Target, a WG repeat protein from Psychrobacter: MDSFSNDRAPIYEFNTELWGFIDTNGKEVVAPQYDGLGGHYGFHEGLLGVIKDDKWGFVTKTGAVAVPFIYDEIRPFREQLAGVHKGNRWGFIDGANRTVIPFKFSDDKVQRMSVTSFGATYFNFNNGTAQIEEKSDGTSVCINKLGKIVACSEW

Starting minibinder: MIKLDDSSGGLKEELKLFKKKVEEFYKDSDKNHRLALSIVNEDGEAVLFLLEIDKDGNVTVLERIN

This is the structural model for those sequences.
């Protein structure tokens, strides 16, 4: 599904400005408790990016916390990895919050204005590579899932 | 499709603010999206609306859930 999920929908509680999600019958699955929802506003590989107290984490479709709220910025899970930011560096984690690619990539090597929740292209795996740098001549630097420099994937 | 009665005045501003909030999350989508809006009324009861946001950002109330 390209929006939120086939079996879940977001719920916004106006009076508190908090988010949660419901099932297809309108029943509450996770009570409004998050400051925001992320990752193209939907579940990616069974995990949803959520914000609580200005920190990002990931939850399952039942609301179980898979990744605690410790990151300043995230990317959706793609190809079993998610780019995550803390300590002024990007790294990549798996769905159990294990660091797979170390936190060594600065975000000052990419154009910050292209890092929207829907249009984020950097630190996000696509077809086996993730973009981690844009050089001054406009060419991109990519890594594979082992964190090694490789040619960027086409799509 | 159920339209909210904006003659109430009290919900019109809430829906306006809600639309701005959800546009942050859906503005780049090429699909319609459904979500629930919960508003606590003057009696302290939560009223739930099923909404649809089209790709132009227009919000339509589809039904009251409760």
């Amino acid at each position: 599904m390209d929006s939120f999920s086939n079996d879940r929908a977001p719920i916004y509680e106006f009076n508190t400005e908090l988010w949660g999600f419901i099932d297809t019958n309108g029943k509450e699955v996770v009570a409004p408790q998050y400051d925001g929802l992320g990752g193209h506003y939907g579940f990616h590989e069974g995990l949803l990016g959520v914000i609580k107290d200005d920190k990002w984490g990931f939850v399952t479709k039942t609301g179980a916390v898979a990744v605690p709220f410790i990151y300043d910025e995230i990317r959706p899970f793609r190809e079993q990895l998610a780019g995550v930011h803390k300590g002024n560096r990007w790294g990549f984690i798996d769905g159990a919050n294990r660091t797979v690619i170390p936190f060594k990539f600065s975000d000052d090597k990419v154009q910050r204005m292209s890092v929207t929740s829907f249009g984020a292209t950097y630190f996000n795996f696509n077809n086996g590579t993730a973009q981690i740098e844009e050089k001054s001549d406009g060419t991109s630097v990519c890594i594979n899932k082992l964190g090694k420099i490789v040619a960027c994937s086409e799509w | 499709m159920i339209k909210l009665d904006d003659s109430s005045g009290g919900l019109k501003e809430e829906l306006k603010l809600f639309k701005k909030k959800v546009e942050e999350f859906y503005k780049d989508s090429d699909k319609n999206h459904r979500l629930a809006l919960s508003i606590v009324n003057e009696d302290g009861e939560a009223v739930l609306f099923l909404l649809e946001i089209d790709k132009d950002g227009n919000v339509t109330v589809l039904e009251r859930i409760n």

All structures and outcomes were computed rather than measured, with each effect inferred by comparing predicted interfaces.

## Candidate 1

S38K ranked higher than the start and became the incumbent. The serine, on the binder's first strand, had touched target I11 and E13 and formed backbone hydrogen bonds with target Y12 and F14. Lysine kept all of this and added salt bridges to target E13 and E28. Reaching these acids probably outweighed the lost contact between binder L48 and target I11.

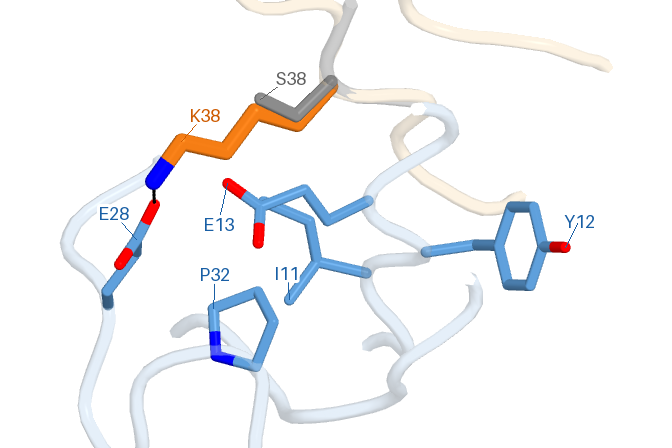
S38K beside target E13 and E28, with the old side chain gray, the new one orange and target residues blue. Here and below, any dashes link polar atoms that lie close in one sampled model; the text follows the consensus of the predictions, so the two can differ.

## Candidate 2

Y26H/D28H left computed binding about level and was not kept. The pose differed, and helix position 26 traded faint contacts with target P10, H40 and Y41 for one with target F14. Loop position 28 had no stable contact before or after, so there was apparently little to lose.

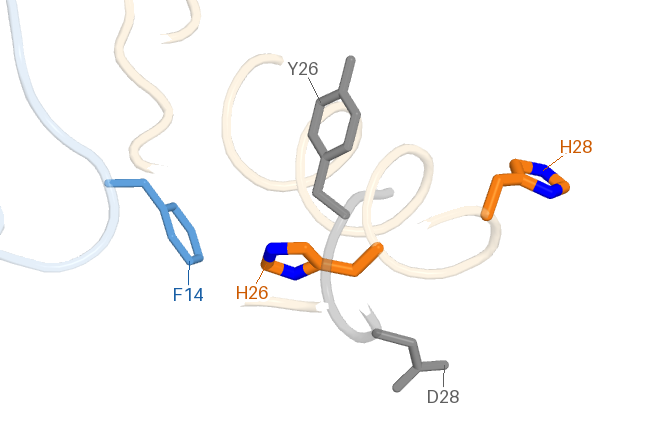
Y26H/D28H near target F14, with the old binder overlaid on the new pose.

## Candidate 3

F18W/K38N ranked far worse. The binder could no longer be placed reliably. In the incumbent, helix residue F18 lay against target Y12 and F14. Tryptophan may have crowded that site, and asparagine lacks the charge for lysine's salt bridges, but the two effects were not separated.

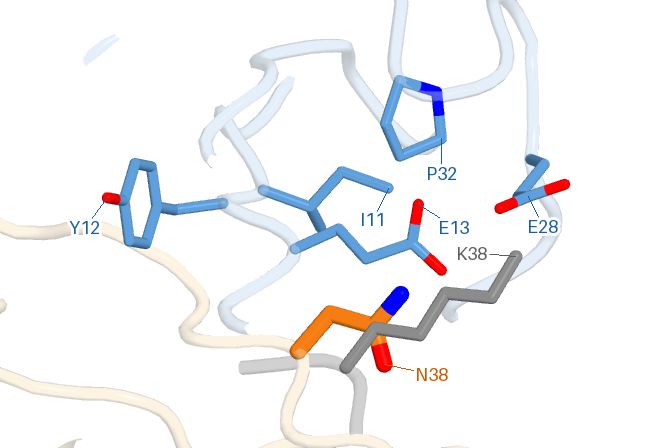
K38N with target I11, E13 and E28.

## Candidate 4

K38I was expected to reduce affinity sharply. No dependable pose emerged. Isoleucine generally suits a strand, but it offers no charge to target E13 and E28, a likely reason for the loss.

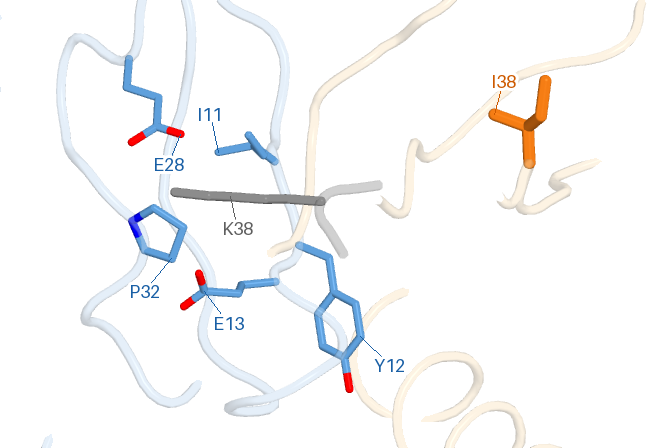
K38I overlaid on the earlier pose, near target E13 and E28.

## Candidate 5

L11M made no clear difference to the ranking, and the incumbent stayed. The flexible methionine rested against target F14, which the leucine had only grazed from the helix, and binder F25 gained contacts with target W19 and G39. This extra packing brought no predicted benefit.

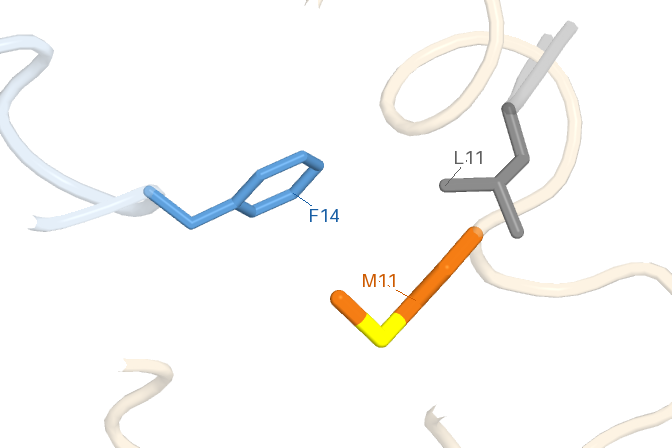
L11M beside target F14.

## Candidate 6

D28Q/H33F ranked about even with the incumbent and was set aside. Glutamine only brushed target Y41 and F118, and neither side chain at binder position 33 engaged the target steadily, suggesting that both sites were peripheral. Binder L17 replaced binder L37 against target F14.

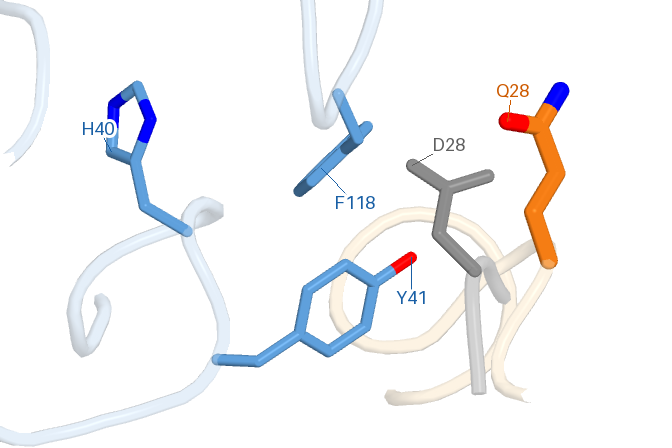
D28Q with target H40, Y41 and F118.

## Candidate 7

F25E/K38E was predicted to destabilize the complex severely. Binder F25 had packed against target F4, P10 and L37, whereas the variant's placement was uncertain. Losing that ring could have contributed, as could putting a negative charge opposite target E13 and E28.

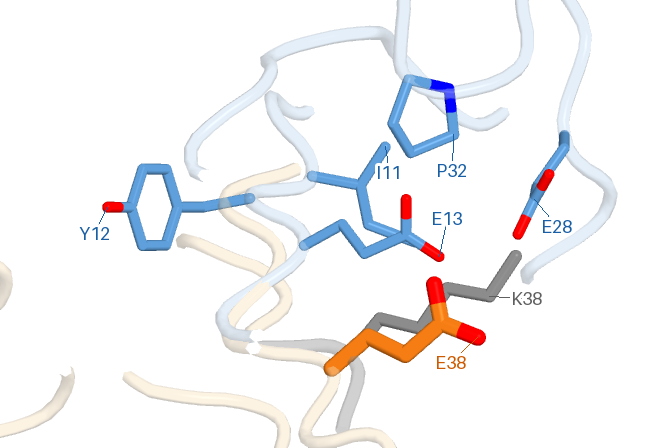
K38E overlaid on the earlier pose, near target E13 and E28.

## Candidate 8

With Y26F/D28P, computed binding was essentially unchanged, so neither mutation was retained. Lacking the hydroxyl, binder F26 settled against target P10, while the loop proline skimmed target F118. Packing around target F14 and W19 also changed, with no evident net gain.

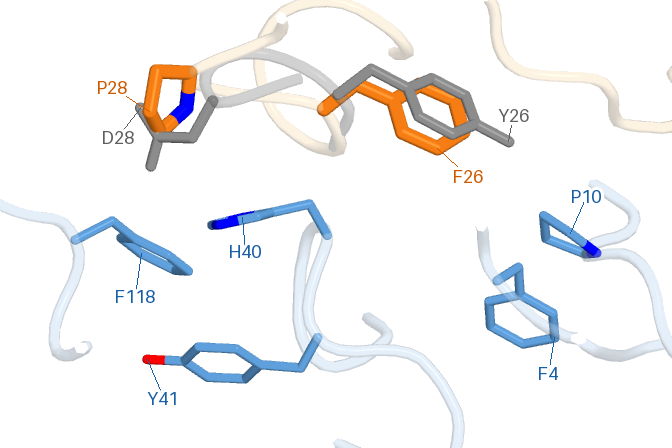
Y26F/D28P with target P10, Y41 and F118.

## Candidate 9

F25S/K38Y ranked much lower. The prediction gave no trustworthy arrangement of the chains. Serine removed the ring that had met target F4, P10 and L37, and tyrosine removed the charge that had paired with target E13 and E28. Either loss may have mattered.

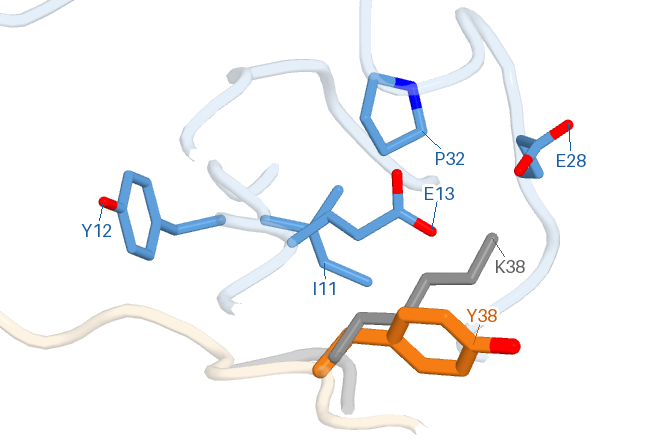
K38Y with target I11, E13 and E28.

## Candidate 10

Computed binding went down with F25E/K38L. Leucine preserved the strand's backbone bonds and its packing against target I11 and E13, but lost the salt bridges. Binder E25 touched target W19 and hydrogen-bonded to the backbone of target L37, G38 and G39, which may have softened the loss.

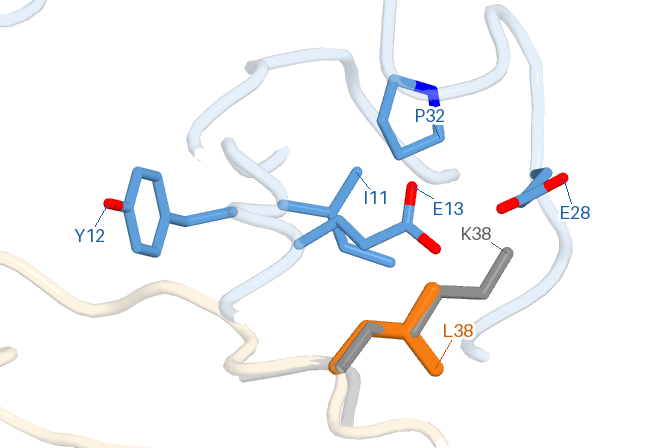
K38L with target I11, E13 and E28.

## Candidate 11

L11Y/E14L ranked alongside the incumbent without displacing it. Binder Y11 found no lasting contact, and binder L14 leaned on target F14 as the glutamate had. Smaller packing changes occurred further along the helix, but the pair offered no apparent advantage.

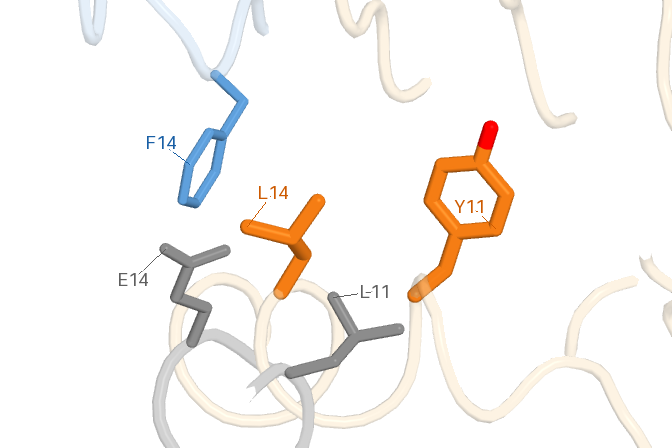
L11Y/E14L near target F14, with the old binder overlaid on the new pose.

## Candidate 12

L35I/L37A was expected to enhance affinity and joined S38K in the incumbent. Both strand positions kept their partners: target P10 and W19 for residue 35, and target F14 for residue 37. Binder F18 and V22 gained contacts with target W19, and binder I2 with target F14, while binder F25 left target L37. The reshaped strand side chains may have let the helix sit closer, though neither mutation was tested alone.

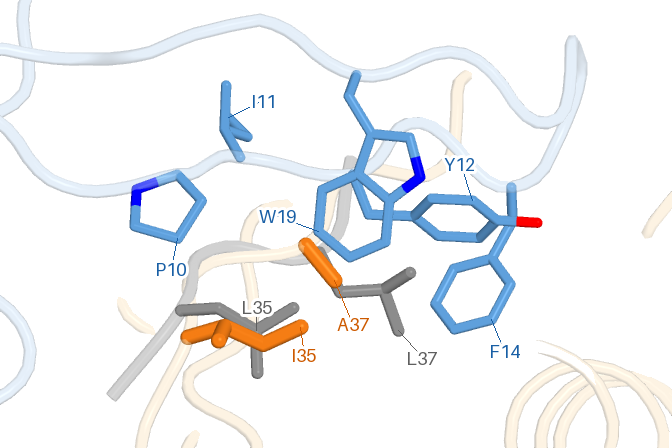
L35I/L37A with target P10, F14 and W19.

## Candidate 13

E14Q/F18M was predicted to stabilize the complex, and both mutations were carried forward. Glutamine stayed against target F14, while methionine kept target Y12 and F14 but gave up W19. In a shifted pose, binder L17, V22 and F25 met target F14, Y12 and W19 respectively, as binder I2 and L15 left target F14. A flexible methionine may have fitted these aromatic rings better, but the removal of the charge at position 14 could also have helped.

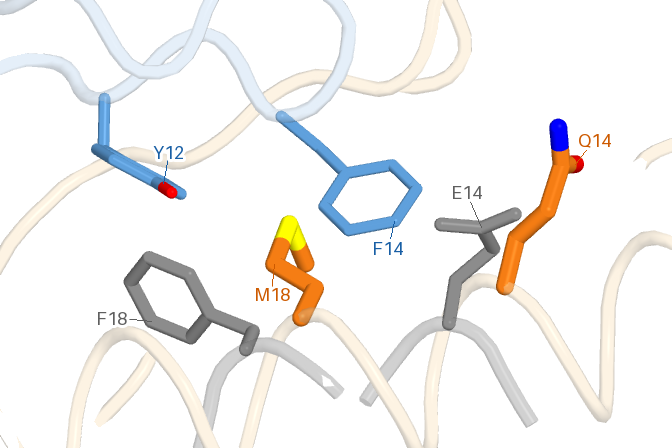
E14Q/F18M near target Y12 and F14, with the old binder overlaid on the new pose.

## Candidate 14

M18F/H33L ranked worse. The restored phenylalanine still met target Y12 and F14, but the pose moved, breaking the salt bridge from binder K21 to target E17 and the packing of binder L17 and V22. Binder position 33 lost a marginal contact with target F118. This was consistent with a preference for M18, without isolating it.

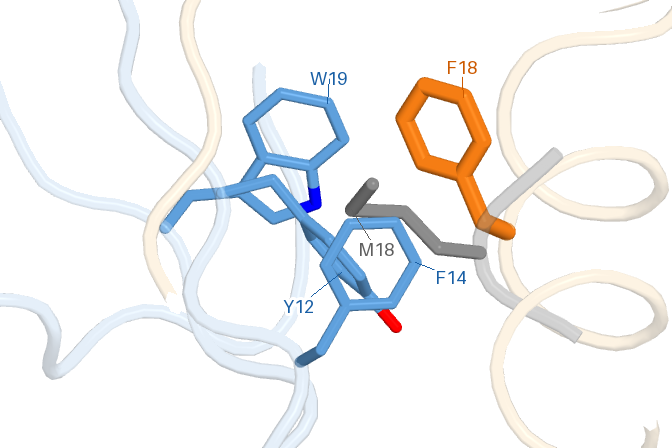
M18F near target Y12, F14 and W19, with the old binder overlaid on the new pose.

## Candidate 15

Computed binding went down steeply with A37L/K38R. Arginine reproduced lysine's contacts, including the salt bridges. The restored leucine pressed against target Y12, which binder V22 lost as the pose shifted. The larger residue at 37 may have displaced the helix, but the contacts did not explain so large a drop.

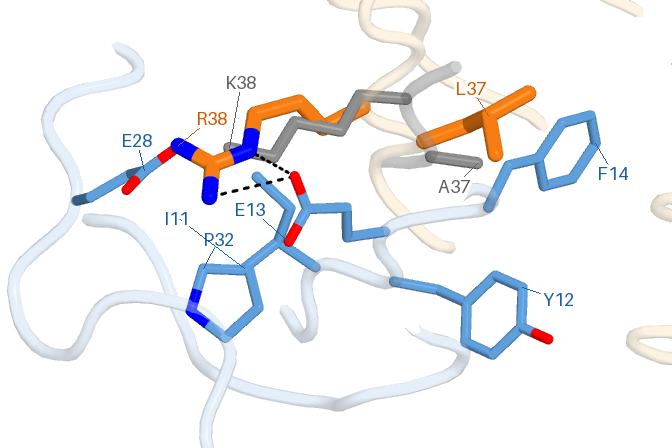
A37L/K38R with target Y12, E13 and E28.

## Candidate 16

L17R/I39E was expected to reduce affinity. Binder position 17 exchanged packing on target F14 for a salt bridge to target E17, but binder K21 lost its own bridge to that acid. Binder E39 remained against target F14, placing a charge where isoleucine had been. Both mutations plausibly weakened the nonpolar cover around that ring.

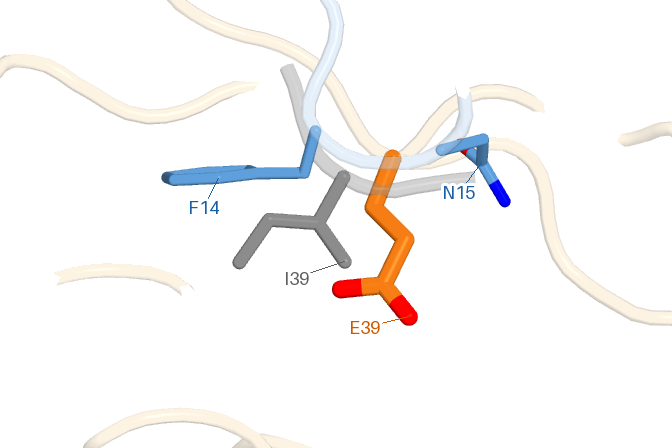
I39E beside target F14 and N15.

## Candidate 17

The reversion K38S ranked far lower than the incumbent. Serine retained the backbone bonds to target Y12 and F14 but lost the salt bridges and the packing against target I11, E13 and P32. Binder Y26 also left target W19. Strand pairing alone apparently could not replace lysine's reach and charge.

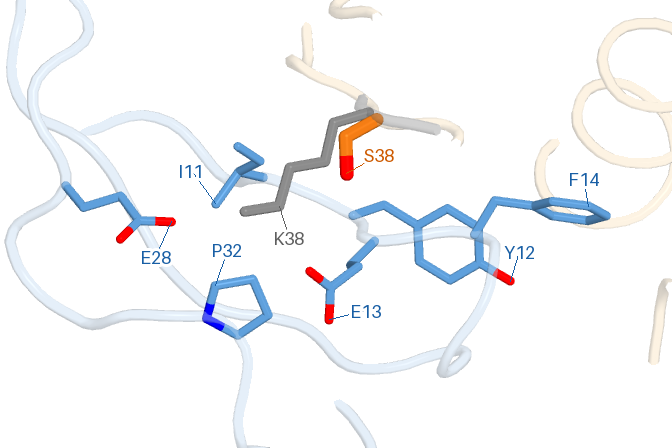
K38S with target I11, E13, E28 and P32.

## Final design

The best design was candidate 13, carrying E14Q/F18M/L35I/L37A/S38K. It ranked far higher than the start, and its interface was predicted with confidence.

Final sequence: MIKLDDSSGGLKEQLKLMKKKVEEFYKDSDKNHRIAAKIVNEDGEAVLFLLEIDKDGNVTVLERIN

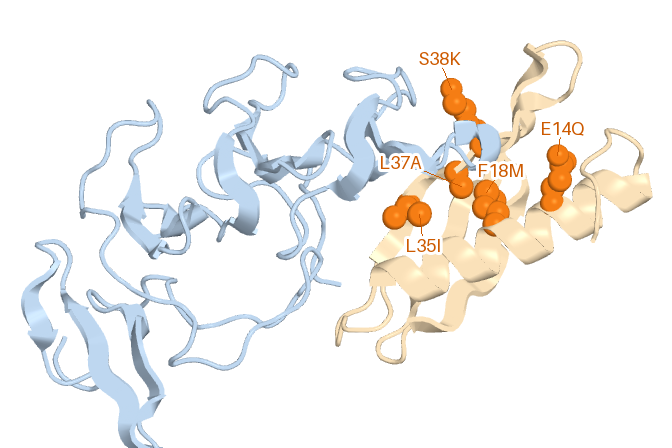
The final complex, with the target pale blue, the binder pale orange and side chains that differ from the start as orange spheres.

## What the predictions favored

The predictions favored a binder strand whose backbone, at positions 36, 38 and 40, hydrogen-bonded to target P10, Y12, F14 and N15. The clearest side-chain preference was lysine at binder position 38, reaching target E13 and E28. Beside it, isoleucine at 35 and a small alanine at 37 were favored as a pair.

Target Y12, F14 and W19 were best covered by largely nonpolar binder residues: L17, M18 (introduced with Q14), V22, F25 and I39. Binder K21 and K31 added salt bridges to target E17 and D2. Binder positions 11, 26 and 28 tolerated the mutations tried.

The predictions argued against neutral or acidic residues at binder position 38, and even arginine fared poorly there when combined with leucine at 37. On the evidence of paired mutations only, they also disfavored aromatic bulk at 18, polar replacements for F25, and charges at 17 and 39 next to target F14.